User: The target is a barstar family protein from Streptomyces.

Target sequence: MKCDWWTDLPPWVHGVSKSKAIEVIERSPSSIVIFRLQGSGMRDTHDLFLEFKRKMSFPGYFGHNWPALEDCLFDMTWLPSPGGYLLLIDDWSLVLSESKDEIPVLLRILEDAGSSWSQYPEAGVPFNTLLVREDEEGDV

Starting minibinder sequence: MTWEDYRKARKALFKVSPTLAWKLIRNKKAGSLLGEGKEEEFKKVIREILKEPEVQNNPELKKFLEKLLQ

Advisor: All structures and binding effects discussed here are inferred by computation, not observed in experiments.

User: The first round makes W3→Y, E4→W and S32→G in the binder. W3 packs against the target's W66, P67, V105 and I109 and hydrogen-bonds to E70. E4 pairs with target R108, and S32 hydrogen-bonds to the backbone of target Y61. What happens?

Advisor: The variant underperforms in silico, so the starting design remains the current lead. Y3 keeps only P67 and the E70 bond, W4 and G32 make no steady contact, and the binder shifts. Reduced hydrophobic coverage and lost polar contacts could all contribute.

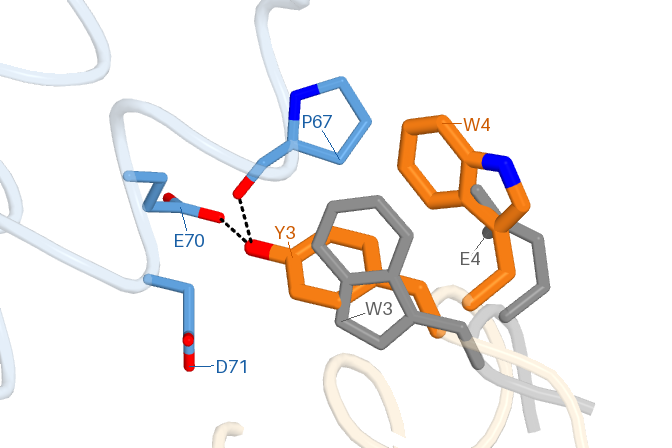
W3→Y and E4→W near target P67, E70 and D71, with old side chains gray, new ones orange and target residues blue. Throughout, dashed lines are the polar contacts of just the one model drawn; the text follows the consensus of the predictions, so the two can differ.

User: What about I25→Y, K29→Q and E36→D? I25 rests on target D71, F74 and D75, K29 lies against Y61, and E36 grazes Y61, G63 and N65.

Advisor: This combination is predicted to bind more weakly. No reliable binding arrangement emerges. Tyrosine may be too bulky at 25, but the three effects cannot be separated.

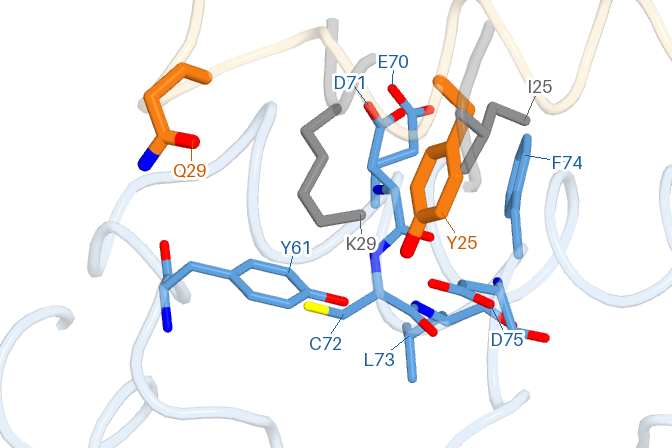
I25→Y and K29→Q with target residues including Y61, D71, F74 and D75.

User: Next come K11→Q, F14→W and G31→A. K11 forms a salt bridge with target D112, F14 packs against F74 and S116, and the G31 backbone hydrogen-bonds to D71.

Advisor: The result is a large predicted loss, with the binder's placement uncertain. Removing a charge could hurt, as could enlarging two residues that sit against the target.

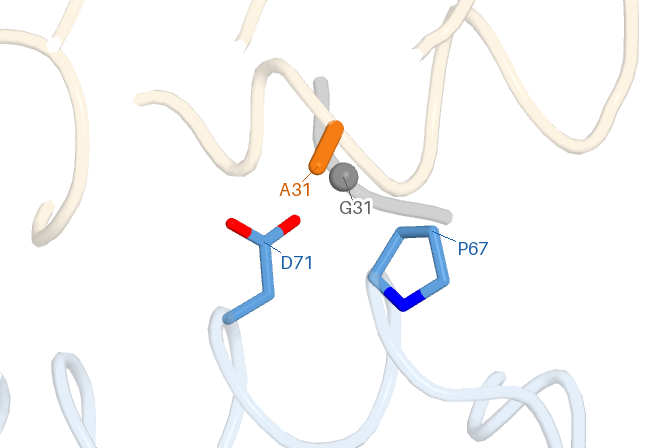
G31→A beside target P67 and D71.

User: And R10→A alone? In the binder's first helix, R10 lies against target E70 and F74 and forms salt bridges with E70 and D71.

Advisor: It is predicted to be strongly deleterious. The complex cannot be modelled with confidence, probably because alanine offers neither the reach nor the positive charge to engage those two carboxylates.

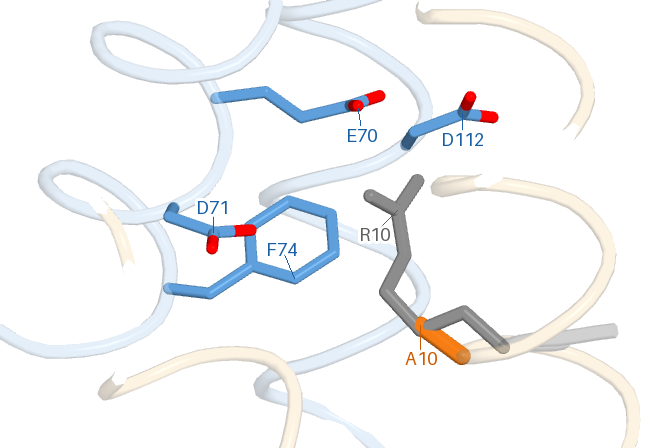
R10→A with target E70, D71, F74 and D112.

User: How does S32→V fare, at the third-helix serine that bonds to the target's Y61 backbone?

Advisor: It is predicted to be neutral and is not carried forward. V32 gives up that bond, but packs against target D71 and hydrogen-bonds to it through its own backbone. Elsewhere, binder R10 loses its D71 salt bridge, and W22 replaces P18 against target P121. Gains and losses may roughly cancel.

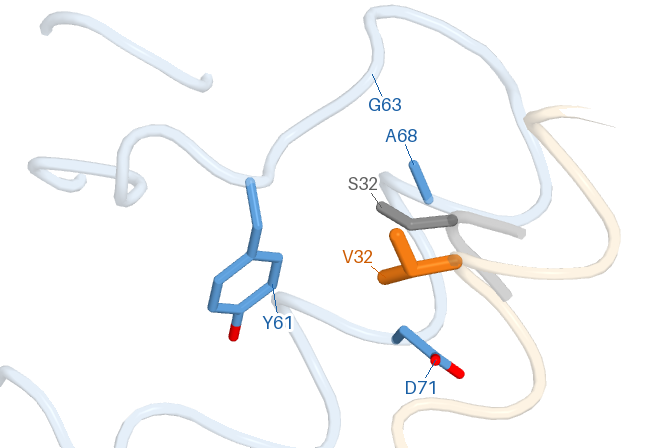
S32→V among target Y61, G63, A68 and D71.

User: Consider F14→Y, K15→L and I25→L. F14 contacts target F74 and S116, K15 just brushes Q119, and I25 sits on D71, F74 and D75.

Advisor: Together they are expected to reduce affinity. There is no dependable model of the complex to show why. An added hydroxyl at 14 or different branching at 25 might disturb the packing near target F74.

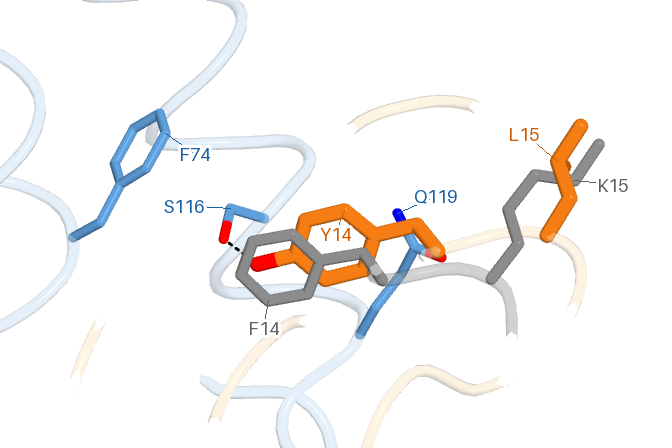
F14→Y and K15→L near target F74, S116 and Q119.

User: What does R26→N do? This second-helix arginine packs against target D75 and T77, and holds D75 through both a salt bridge and a hydrogen bond to its backbone.

Advisor: Binding is predicted to weaken. The binder's position becomes uncertain, plausibly because the short, uncharged asparagine cannot replace arginine beside that acidic residue.

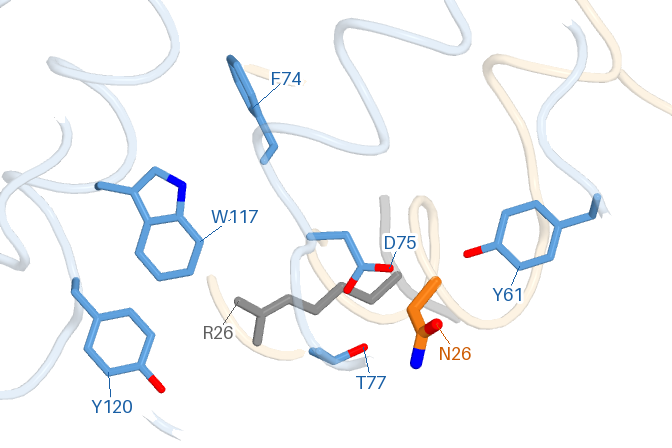
R26→N with target residues including Y61, D75 and T77.

User: Now take R10→F with E36→Y. R10 bridges target E70 and D71 while touching F74, and E36 only skims Y61, G63 and N65.

Advisor: The pair underperforms badly in silico and yields no trustworthy complex. Phenylalanine could in principle pack against F74, but cannot pair with the acids. That fits the alanine result, although Y36 may also contribute.

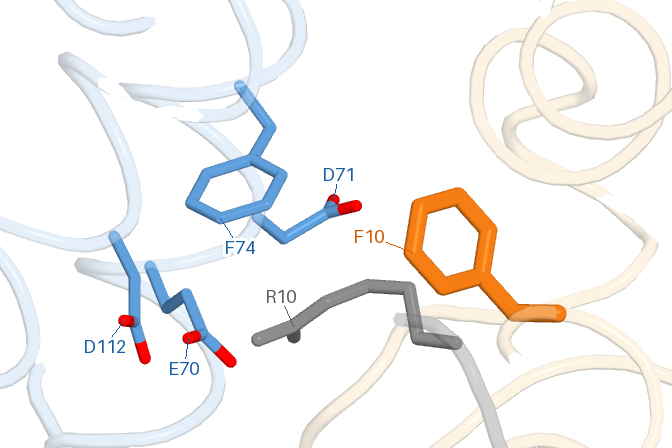
R10→F with target E70, D71, F74 and D112.

User: What about R7→F? R7 packs against target E70 and R108 and forms salt bridges with E70 and D112, though it lies close to R108's positive charge.

Advisor: This mutation is predicted to be deleterious. No clear binding mode remains. The two salt bridges are probably worth more than any relief from repulsion by R108.

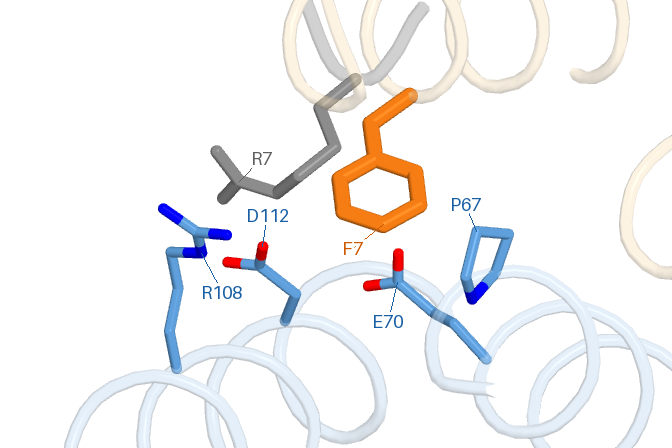
R7→F with target P67, E70, R108 and D112.

User: Suppose the mutations are R10→H and K11→R, where R10 pairs with target E70 and D71, and K11 with D112.

Advisor: That gives a predicted loss, without a well-defined complex. Arginine preserves the charge at 11, whereas histidine is short and mostly uncharged at neutral pH. Position 10 is therefore the likelier cause, though this round does not isolate it.

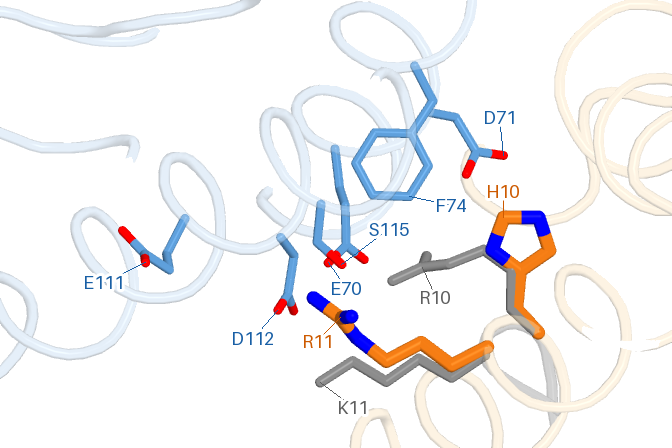
R10→H and K11→R with target residues including E70, D71, F74 and D112.

User: And R10→I by itself, at that same contact with target E70, D71 and F74?

Advisor: It is predicted to bind more weakly, so the starting design is still the current lead. The docking is again uncertain. The drop is smaller than with alanine, perhaps because isoleucine offers some packing, but it cannot form salt bridges.

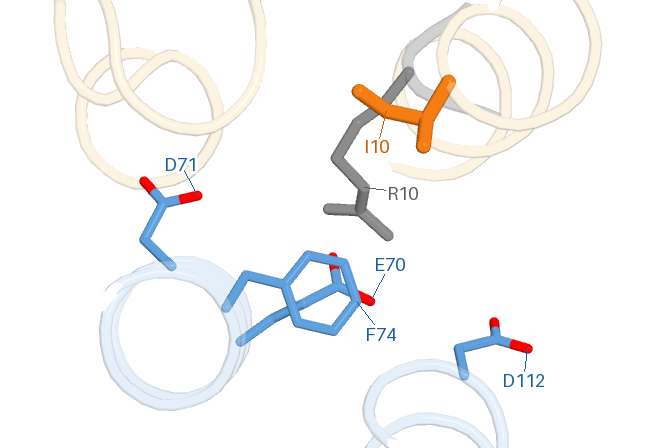
R10→I with target E70, D71, F74 and D112.

User: The next round combines R10→K and W22→R. R10 engages target E70, D71 and F74, while W22, in the second helix, packs against the aromatic F74, W117 and Y120.

Advisor: This is a large predicted gain, and the variant becomes the current lead. K10 keeps the packing and both salt bridges. R22 lies against target D75, T77 and Y120, forming a salt bridge with D75 and a hydrogen bond with Y120. Meanwhile, binder W3 loses its E70 bond and R26 stops packing against D75. Another positive charge plausibly suits this acidic surface, but neither mutation is tested alone.

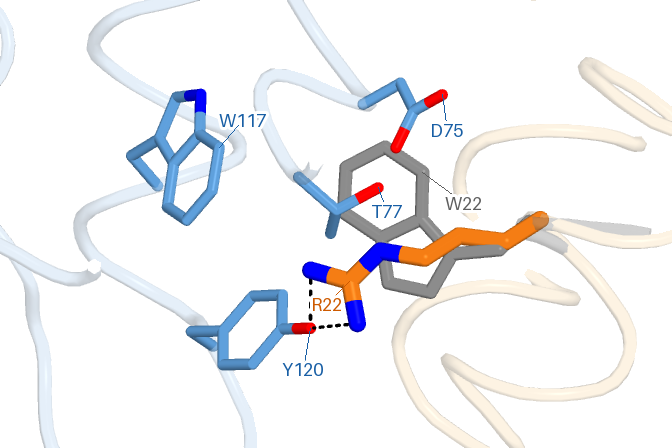
W22→R with target D75, T77, W117 and Y120.

User: From there, what about K10→A, P18→K and R22→L? K10 pairs with target E70 and D71, P18 rests on Y120 and P121, and R22 contacts D75, T77 and Y120.

Advisor: They are expected to reduce affinity sharply. No convincing complex forms in the prediction. Two charges that paired with target acids disappear, and the earlier alanine result suggests that position 10 could explain much of the loss.

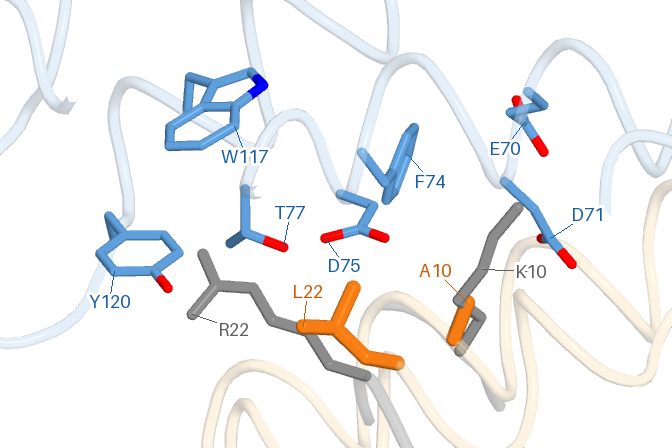
R22→L and K10→A with target residues including E70, D71, D75 and Y120.

User: How about S17→N? This binder loop residue has no steady contact with the target.

Advisor: It is predicted to be beneficial and joins the current lead. N17 makes no steady contact either, so the interface does not explain the gain. Asparagine might favor the turn between the first two helices.

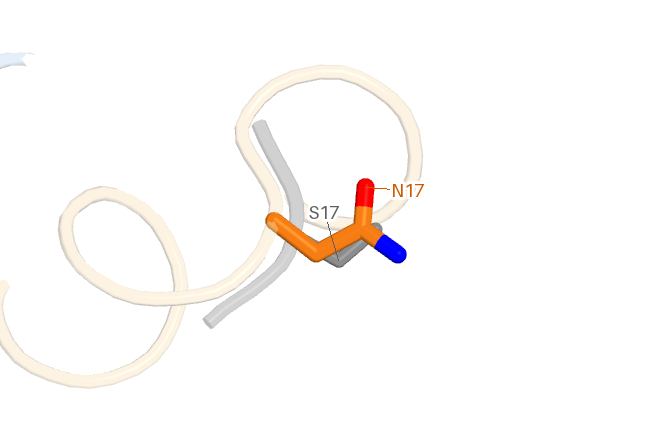
S17→N, with no target residue close enough to be drawn.

User: What happens with I25→R and G35→F? I25 now packs against target D71 and D75, while G35 lightly touches N65 and P67.

Advisor: The pair is predicted to be strongly deleterious and is dropped. The binder has no reliable placement. Although arginine would complement the nearby acids, either enlarged side chain may simply lack room.

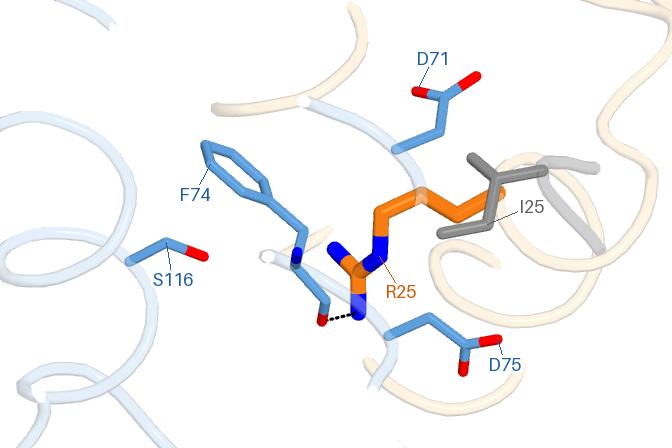
I25→R with target D71, F74, D75 and S116.

User: And A12→E, I25→V and N58→H? I25 touches target D71 and D75, while A12 and N58 have no steady target contacts.

Advisor: This variant outperforms the current lead in silico and replaces it. V25 packs against D71 only, binder F14 gains contact with target D75, and E12 and H58 make no steady contacts. The smaller valine may let the helices settle better, but the other two mutations could act indirectly.

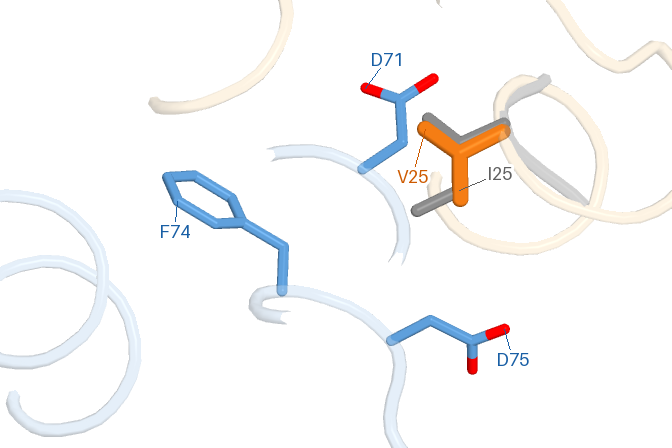
I25→V beside target D71, F74 and D75.

User: Which design is best overall, and what does this target want from a binder?

Advisor: The best carries R10→K, A12→E, S17→N, W22→R, I25→V and N58→H. It is predicted to bind much more tightly than the starting design, with a confidently modelled interface.

Final sequence: MTWEDYRKAKKELFKVNPTLARKLVRNKKAGSLLGEGKEEEFKKVIREILKEPEVQNHPELKKFLEKLLQ

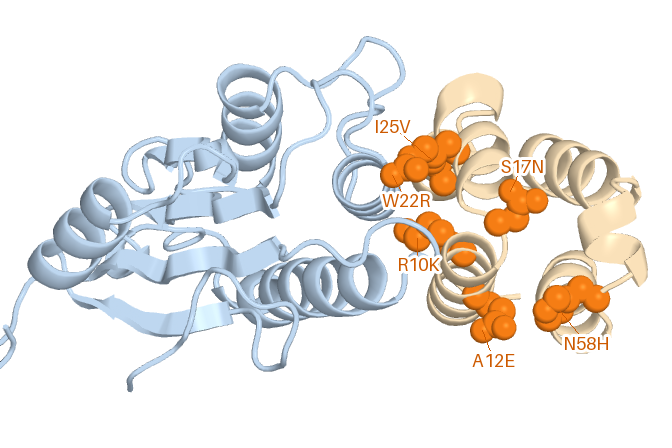
The whole final complex, with the target pale blue, the binder pale orange and side chains that differ from the start as orange spheres.

The predictions favor long, positively charged side chains facing the target's acidic residues. Binder position 10 has the most evidence, with lysine or arginine bridging target E70 and D71. R7 pairs with target E70 and D112, and R22 with D75. Arginine is also preferred to asparagine at 26, which ends up against target Y61 and T77.

Hydrophobic contacts surround these charges: binder W3 covers target W66, P67, V105 and I109, F14 lies on F74 and D75, and P18 rests on P121. Binder E4 pairs with target R108, and the G31 backbone bonds to D71. Position 32 accepts serine or valine.

The predictions argue most clearly against uncharged replacements at binder positions 7, 10 and 26. More tentatively, since these mutations come only in combinations, they favor keeping W3 and F14, using a compact branched residue such as valine at 25, and avoiding added bulk at 25, 31 and 35.